Client: How does a binder grip a site that mixes greasy helix side chains with charged arginines and loop backbone? The target is a DUF3168 domain-containing protein from Delftia, and the binder is a nanobody.

Target: MAQHMQQQILAAWRVDLVLAATLAGDSVRVEGRNAYPVSALPAIDISAADEGIEPLSGGRGGLATLHREFLVDVTSIATGEQAREQAMELHAQIEERMGPAAGGVLHGLLIAPPRLRGIRGQWDDAATQPIYIVRGMWLCRYLTAEGAPRGPASHP

Starting nanobody: EVQLVESGGGLVQPGGSLTLSCAASGSSISNYLLAWYRQAPGKKRELVAGITIFGSAGYMDSVKGRFTISRDNAKNSVYLQMNSLRAEDTAVYYCTAERYSVGSGSSDDYWGQGTLVTVSS

Modelled complex:
């Protein structure tokens, strides 16, 4: 049985960002629970945030098509003397690759290209090394049939 | 548990074509993201192409327009059509079936043994 569309979207983000050959290379993970070891930096972490859901057609006795606005945090992480510069460069590469002109496994799951909604950069105060993080918040819009969260609504 | 076996590799001239096949057994691949990786001698393994359970495909830049990944769930198989082959495409090619698992790493990440593609003039 297929996983929930959110899990499929997160996995697709990872595939596309590895294929992009960014500064992170294949140091790209979904919802890591532990800090990256310094040797794996620069790296990308991909995590789910909130999802808003709105029915597009909701009749009595009929199942709606649900429009889902899924927010995904894509975090660039870097260390060293140029940690902020490297994290910002990594974010720029993500923005260029995931923009509306690119095709990829993610874009086929969405009804429109993912859209960057905000970024926030900060030093990681809890780290013993100089680590800078740039968190990009991306809107991923997709459709499902009501009660059927494992597949896109445009499929039979 | 999924077992994957690649076939279709061989020697081909530059500009030629090959189709790689990957047959799965043990369980259906219909709920797995499928991918092809390659590793050339002395180089790091790299992801070449991936395809979701619904058929959305993505490719590394150097193979876009030349390679096509496809899946046939009824035959429990994944394919890589390779056209306009170049010397730089010489590598051992591996197919994979993966399924995302939150927080634990992937116990559903299965790999084939690989098939060698040599592009030589």
């Amino acid at each position: 049985m297929a996983q929930h569309m959110q899990q499929q979207i997160l996995a697709a983000w990872r595939v596309d960002l590895v294929l992009a050959a960014t500064l992170a290379g294949d140091s790209v993970r979904v919802e890591g629970r532990n800090a990256y070891p310094v040797s794996a930096l620069p790296a990308i972490d991909i995590s789910a945030a909130d999802e808003g859901i709105e029915p597009l057609s909701g009749g009595r006795g009929g199942l709606a098509t649900l429009h889902r606005e899924f927010l995904v945090d894509v975090t660039s992480i870097a260390t060293g003397e140029q940690a902020r510069e490297q994290a910002m460069e990594l974010h720029a590469q993500i923005e260029e690759r995931m923009g509306p002109a690119a095709g990829g496994v993610l874009h086929g799951l969405l009804i429109a290209p993912p859209r960057l909604r905000g970024i926030r950069g900060q030093w990681d105060d809890a780290a013993t090394q100089p680590i800078y993080i740039v968190r990009g918040m991306w809107l991923c819009r997709y459709l499902t049939a009501e009660g059927a969260p494992r597949g896109p609504a445009s499929h039979p | 548990e999924v077992q994957l076996v690649e076939s279709g590799g061989g020697l081909v001239q530059p500009g030629g074509s090959l189709t790689l096949s990957c047959a799965a057994s043990g369980s259906s691949i219909s709920n797995y993201l499928l991918a092809w990786y390659r590793q050339a001698p002395g180089k790091k393994r790299e992801l070449v192409a991936g395809i979701t359970i619904f058929g959305s495909a993505g490719y590394m830049d150097s193979v876009k327009g030349r390679f096509t990944i496809s899946r046939d769930n009824a035959k429990n198989s994944v394919y890589l059509q390779m056209n306009s082959l170049r010397a730089e495409d010489t590598a051992v090619y591996y197919c994979t079936a993966e399924r995302y698992s939150v927080g634990s790493g992937s116990s559903d990440d299965y790999w084939g043994q690989g098939t060698l593609v040599t592009v030589s003039s």

Consultant: It must cover nonpolar surface while finding partners for the polar groups it buries. Every structure and outcome here is a prediction, with no binding measurement behind it. Numbering runs sequentially along each chain, without an antibody scheme.

Client: The first step is S106G, in the binder's CDR3, where Ser106 has no lasting contact with the target.

Consultant: It ranks about the same, so the starting design stays. Glycine finds no partner either, which suggests the hydroxyl matters little here.

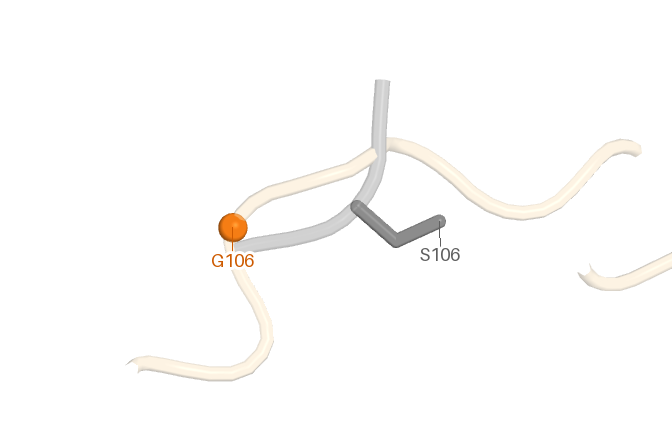
S106G, with old side chain gray and new orange; target residues, blue in close-ups, are too distant to appear. Here and below, any dashes link polar atoms that lie close in one sampled model; the text goes by what most predictions agree on, which may be fewer bonds.

Client: What about A57T+G103A? Ala57 in CDR2 grazes target Gly104 and Val105, and Gly103 in CDR3 grazes target Arg33.

Consultant: The pair scores below the start and is dropped. No reliable binding pose emerges. Both changes add bulk, so crowding is possible, but neither can be singled out.

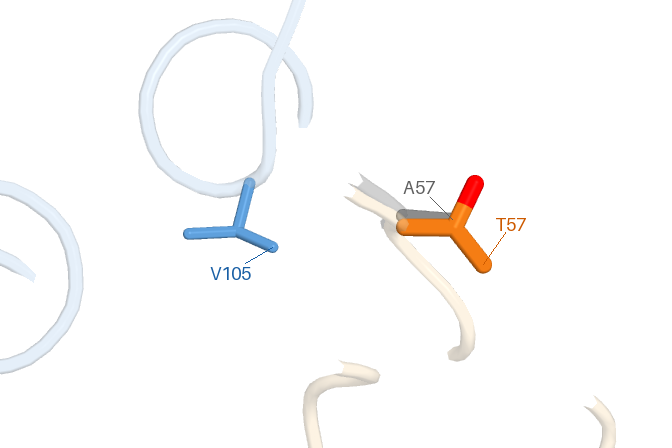
A57T beside target Val105.

Client: And S107R? Ser107 in CDR3 has no settled partner.

Consultant: Predicted affinity rises sharply, making this the best design so far. Arg107 lies against target Arg14, and binder Tyr100 gains a hydrogen bond to target Glu31. Arginines can stack despite their like charges, but the benefit may instead come from a shift in the loop.

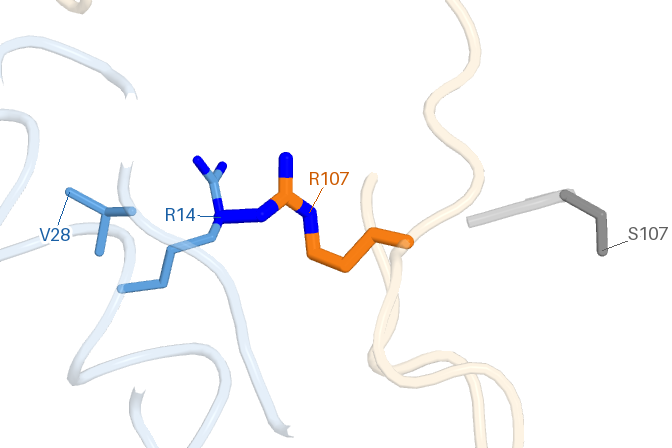
S107R with target Arg14 and Val28.

Client: Then R99L? Arg99 in CDR3 hydrogen-bonds to the backbone of target Met1 and rests against Gln3.

Consultant: That is expected to hurt badly, so arginine stays. Leucine still meets Gln3, but its side chain cannot donate a hydrogen bond. Binder Tyr100 also trades target Gln7 for Arg14 and loses its bond to Glu31, so the disturbance seems to spread along CDR3.

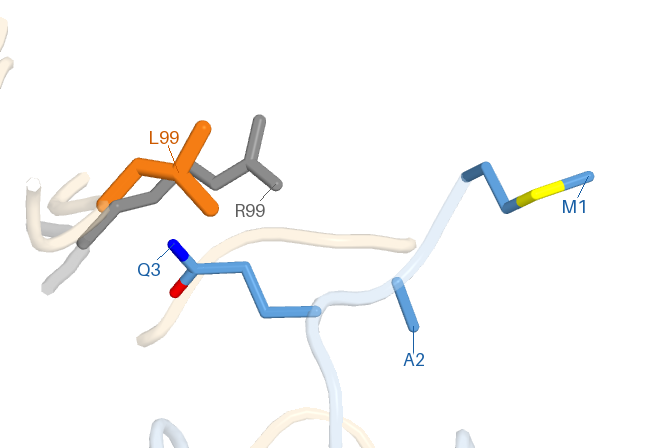
R99L with target Met1, Ala2 and Gln3.

Client: How does F54L+G58D fare in CDR2? Phe54 sits on target Gly151 and Pro152, while Gly58 brushes target Leu19, Gly104 and Val105.

Consultant: It ranks far worse and is discarded, with no dependable pose to interpret. Losing an aromatic ring could be costly, as could placing a charge beside nonpolar residues.

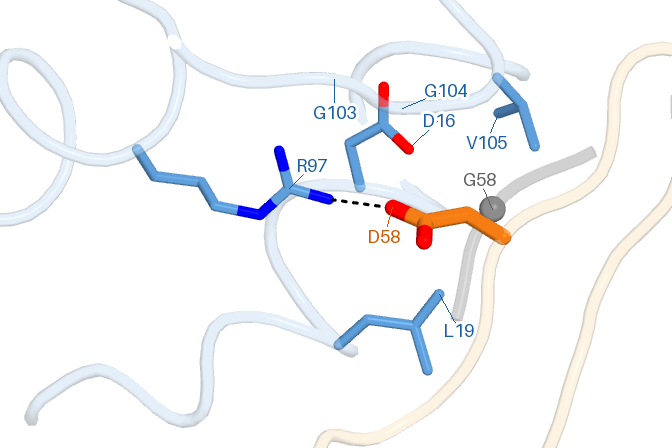
G58D among target Asp16, Leu19, Arg97, Gly104 and Val105.

Client: What of V102A? Val102 in CDR3 makes no consistent contact.

Consultant: It scores above the best design so far and is kept alongside S107R. Ala102 lightly touches target Val30 and Glu31. A smaller side chain may let the loop settle against that stretch, though such faint contact proves little.

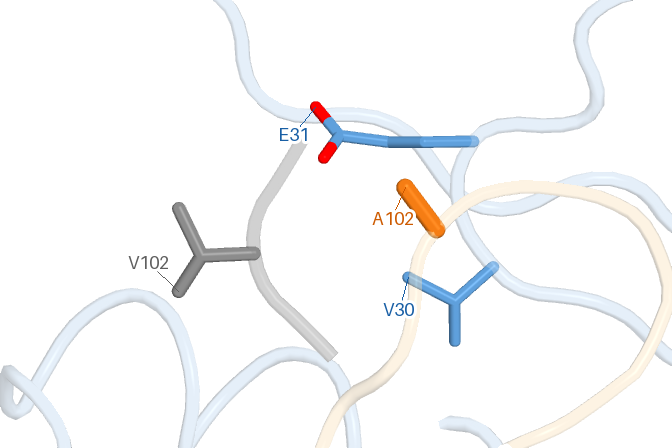
V102A near target Val30 and Glu31.

Client: Suppose the change is F54M, replacing the binder's ring on target Gly151 and Pro152.

Consultant: Predicted affinity falls steeply, and phenylalanine stays. Methionine keeps only Pro152. It is hydrophobic too, but a flexible chain probably covers glycine and proline less well than a flat ring.

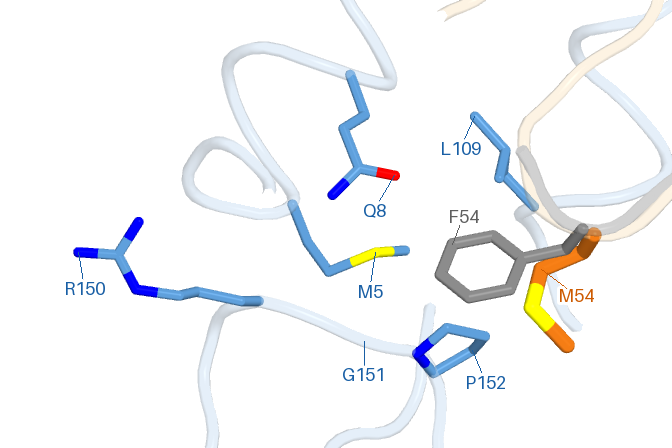
F54M with target Leu109, Gly151 and Pro152.

Client: And F54G, at that same contact?

Consultant: It scores far below the best design so far and is not kept. Glycine has no stable hold on the target, and binder Ser56 loses its bonds to the backbone of target Gly104 and Val105. With the methionine result, this suggests that the patch rewards an aromatic face.

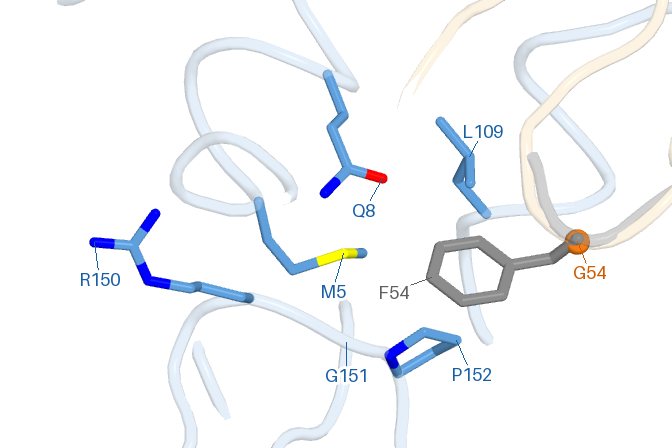
F54G with target Leu109, Gly151 and Pro152.

Client: What happens with E98D? Glu98 in CDR3 forms a salt bridge with target Arg14.

Consultant: The design ranks much worse, so glutamate remains. Aspartate has the same charge but is one methylene shorter, and the bridge disappears. Binder Arg99 and Tyr100 also lose contacts with target Gln3. The charge apparently helps only if it reaches far enough.

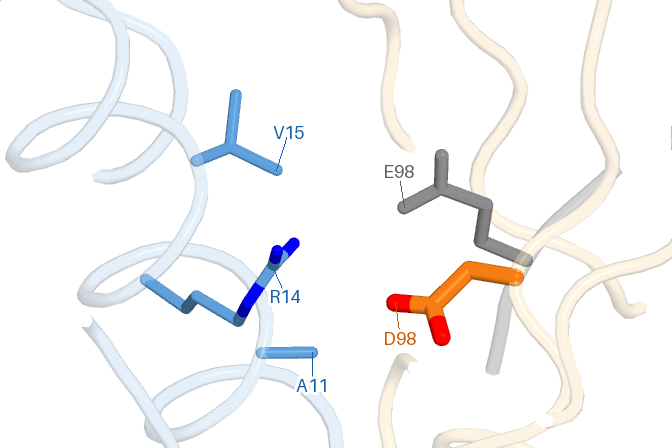
E98D with target Ala11, Arg14 and Val15.

Client: Take Y100N. Binder Tyr100 lies against target Gln7, Leu10 and Val30, hydrogen-bonds to Glu31, and bonds through its backbone to Gln3.

Consultant: Predicted affinity drops a long way, and tyrosine is retained. Asparagine merely skims Gln3, and binder Gly103 loses its backbone bond with target Glu31. A small amide probably cannot replace a ring that offers both broad packing and a polar tip.

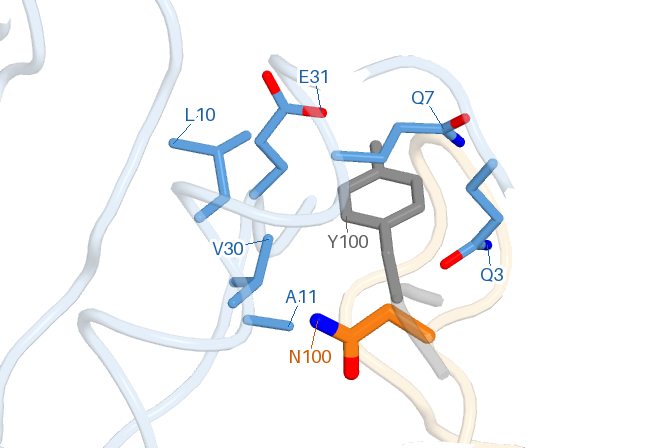
Y100N with target Gln3, Gln7, Leu10, Val30 and Glu31.

Client: How about G58W+Y59V? Binder Gly58 just reaches target Leu19, Gly104 and Val105, and the backbone of binder Tyr59 bonds to target Arg97.

Consultant: Together they are expected to hurt greatly and are left out. The pose is uncertain. Tryptophan may be too large for the space, or valine may disturb this end of CDR2, and this step cannot separate the two.

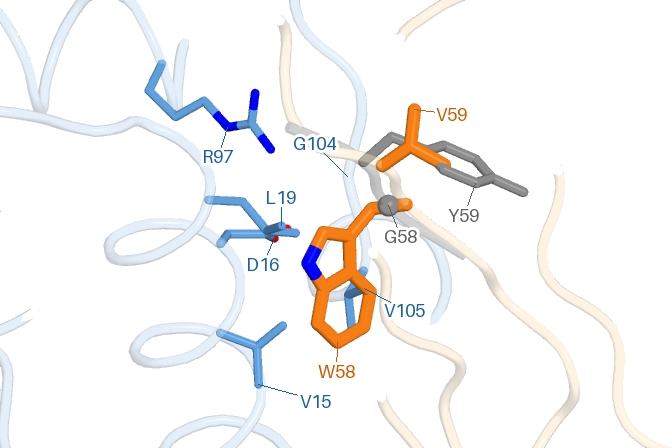
G58W+Y59V laid onto the earlier pose, with target Leu19, Arg97, Gly104 and Val105.

Client: In CDR1, Asn31 rests on target Met1 and Ala2. What does N31P do?

Consultant: The ranking is essentially unchanged, and asparagine stays. Proline keeps Met1 and gives up Ala2, so neither the amide nor the Ala2 contact appears essential.

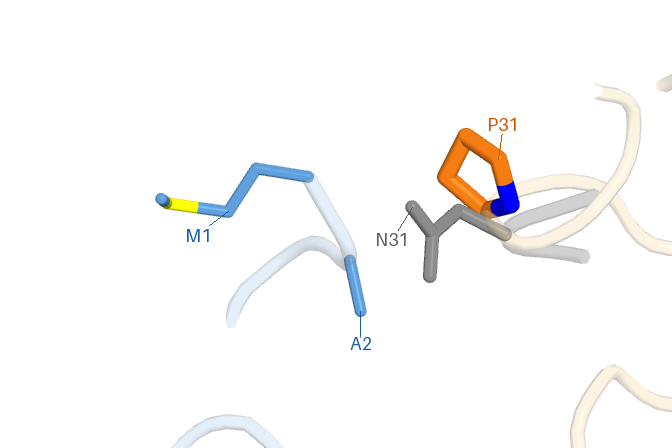
N31P beside target Met1 and Ala2.

Client: What about R99N, replacing the binder arginine that bonds to target Met1 and leans on Gln3?

Consultant: It ranks far lower and is set aside. Asparagine finds no lasting partner, and binder Tyr100 shifts toward target Gln3 and Ala11, losing Leu10, Val30 and its bond to Glu31. Polarity without arginine's length and charge seems insufficient.

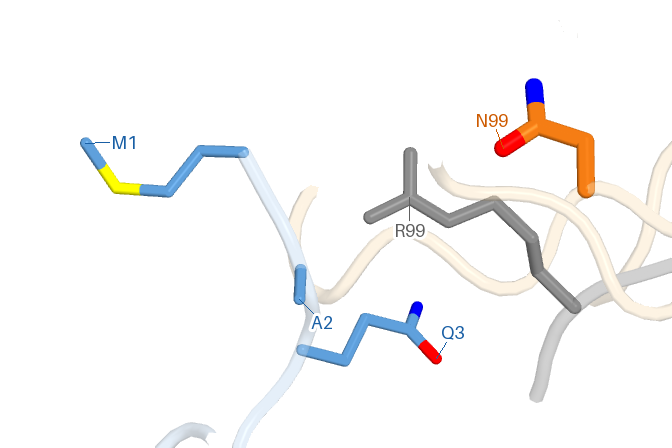
R99N with target Met1, Ala2 and Gln3.

Client: And I53T+R99W? Ile53 in CDR2 grazes target Ala2 and Gln8, while binder Arg99 holds target Met1 and Gln3.

Consultant: The pair scores far below the best design so far and is dropped. Thr53 gains a hydrogen bond to target Gln8, and Trp99 touches Gln3 without bonding to Met1. Binder Tyr100 again loses its bond to target Glu31. That resembles the other Arg99 replacements, although threonine may share the blame.

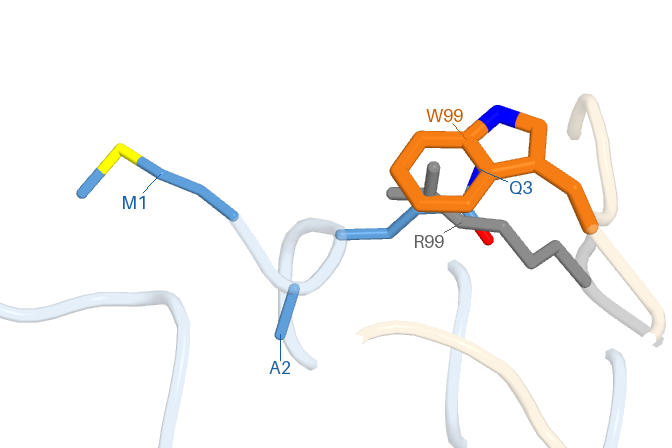
R99W with target Met1, Ala2 and Gln3.

Client: What does S56M do? Ser56 in CDR2 hydrogen-bonds to the backbone of target Gly104, Val105 and Gly108, and nestles against the latter two.

Consultant: It is expected to hurt severely, so serine stays. Methionine still touches Gly108, but all those hydrogen bonds vanish, and binder Gly103 loses its backbone bond with target Val30. This target loop presents backbone groups, which probably suit a compact hydroxyl better than a long nonpolar chain.

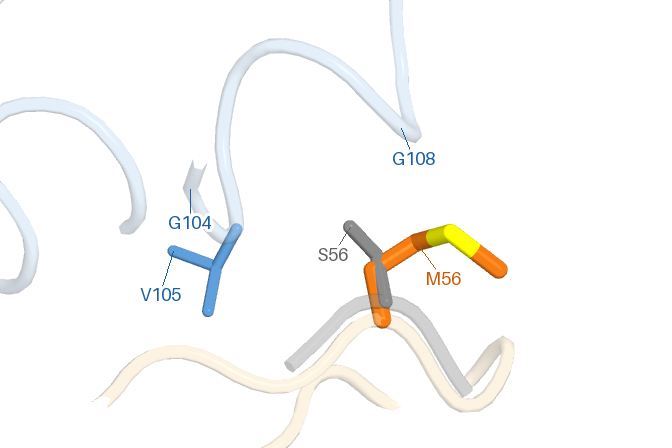
S56M with target Gly104, Val105 and Gly108.

Client: How does N31K fare, where the binder's asparagine meets target Met1 and Ala2?

Consultant: A large fall in predicted affinity rules it out. Lysine keeps only Met1, just as proline does, so the local contacts do not explain the difference. Binder Gly103 loses its backbone bonds with target Val30 and Glu31, hinting that the long, charged side chain alters how the nanobody sits.

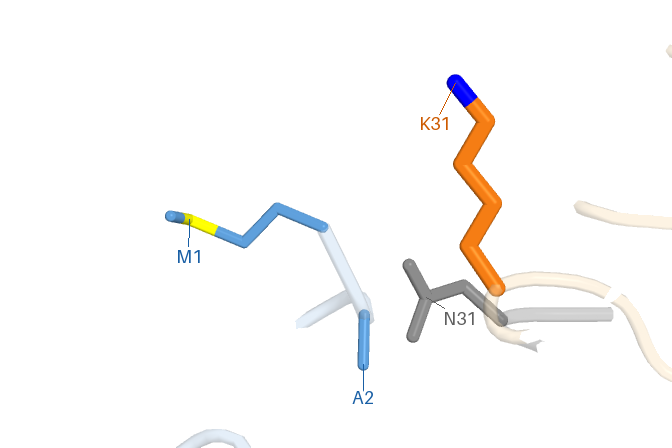
N31K beside target Met1 and Ala2.

Client: And T52N+S106G? Thr52 in CDR2 lies against target Val105 and Leu109, while Ser106 in CDR3 still has no regular partner.

Consultant: The pair ranks better and becomes the best design so far. Asn52 hydrogen-bonds to the backbone of target Val105 and His107, and Gly106 brushes target Arg14. The backbone of binder Gly105 now bonds to that arginine, and binder Leu33 reaches target Val105. In exchange, binder Ser56 gives up its bonds to target Gly104 and Val105, and binder Phe54 leaves target Gly151. Since S106G alone is neutral in the starting design, the new amide is the likelier cause. But CDR3 now carries other changes, so the glycine's flexibility may contribute too.

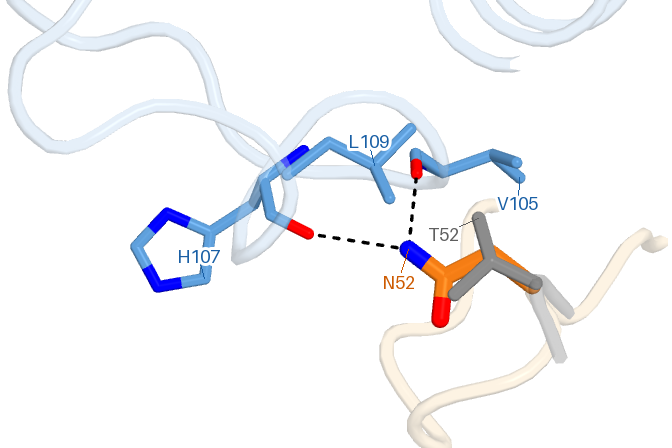
T52N with target Val105, His107 and Leu109.

Client: What about N52D+R99G? Binder Asn52 bonds to the backbone of target Val105 and His107, and binder Arg99 bonds to target Met1 and leans on Gln3.

Consultant: The design scores far below the best design so far, and neither change is kept. Asp52 touches target Val105 and Leu109 and bonds to the backbone of Gly108 instead, while Gly99 only grazes target Ala11. A charged aspartate cannot donate hydrogen bonds as the amide does, but the other Arg99 replacements suggest that losing the arginine could explain the fall alone.

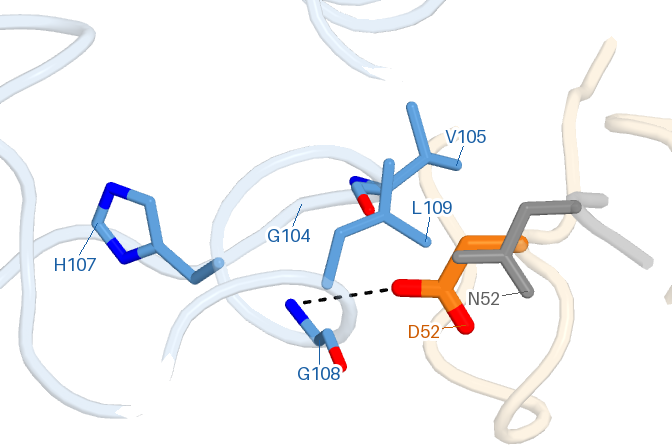
N52D with target Val105, His107, Gly108 and Leu109.

Client: Which design is best overall?

Consultant: The one carrying T52N+V102A+S106G+S107R. It ranks far better than the start, and its interface is predicted with confidence.

Final nanobody: EVQLVESGGGLVQPGGSLTLSCAASGSSISNYLLAWYRQAPGKKRELVAGINIFGSAGYMDSVKGRFTISRDNAKNSVYLQMNSLRAEDTAVYYCTAERYSAGSGGRDDYWGQGTLVTVSS

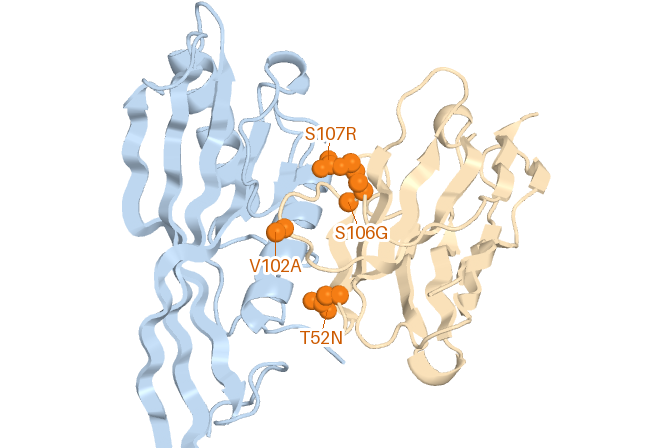
The whole final complex, with the target pale blue, the binder pale orange, and side chains that differ from the start as orange spheres.

Client: So what does this target want from a binder?

Consultant: In CDR3, the predictions favor a glutamate at 98, long enough to reach target Arg14, and an arginine at 99 to bond to the backbone of target Met1. They favor a tyrosine at 100, covering target Gln7, Leu10 and Val30 while bonding to Glu31. Small residues follow, with alanine preferred to valine at 102, and the backbone of binder residues 103 to 105 bonds to target Val30, Glu31 and Arg14. Arginine at 107 brings a large predicted gain, but it has no steady contact in the final model, so its role may be indirect.

In CDR2, they favor an aromatic ring at 54 against target Pro152, and compact polar side chains at 52 and 56 to meet the backbone of the target loop around His107. Binder Leu33 and Leu47 cover the helix around target Val15, and binder Asp61 pairs with target Arg97, though no step tests those positions.

The predictions argue against shortening the acid at 98, replacing Arg99, removing the ring at 54 or 100, and placing methionine at 56 or lysine at 31. Added bulk at 57, 58 or 103 also looks risky, although that evidence comes only from paired changes.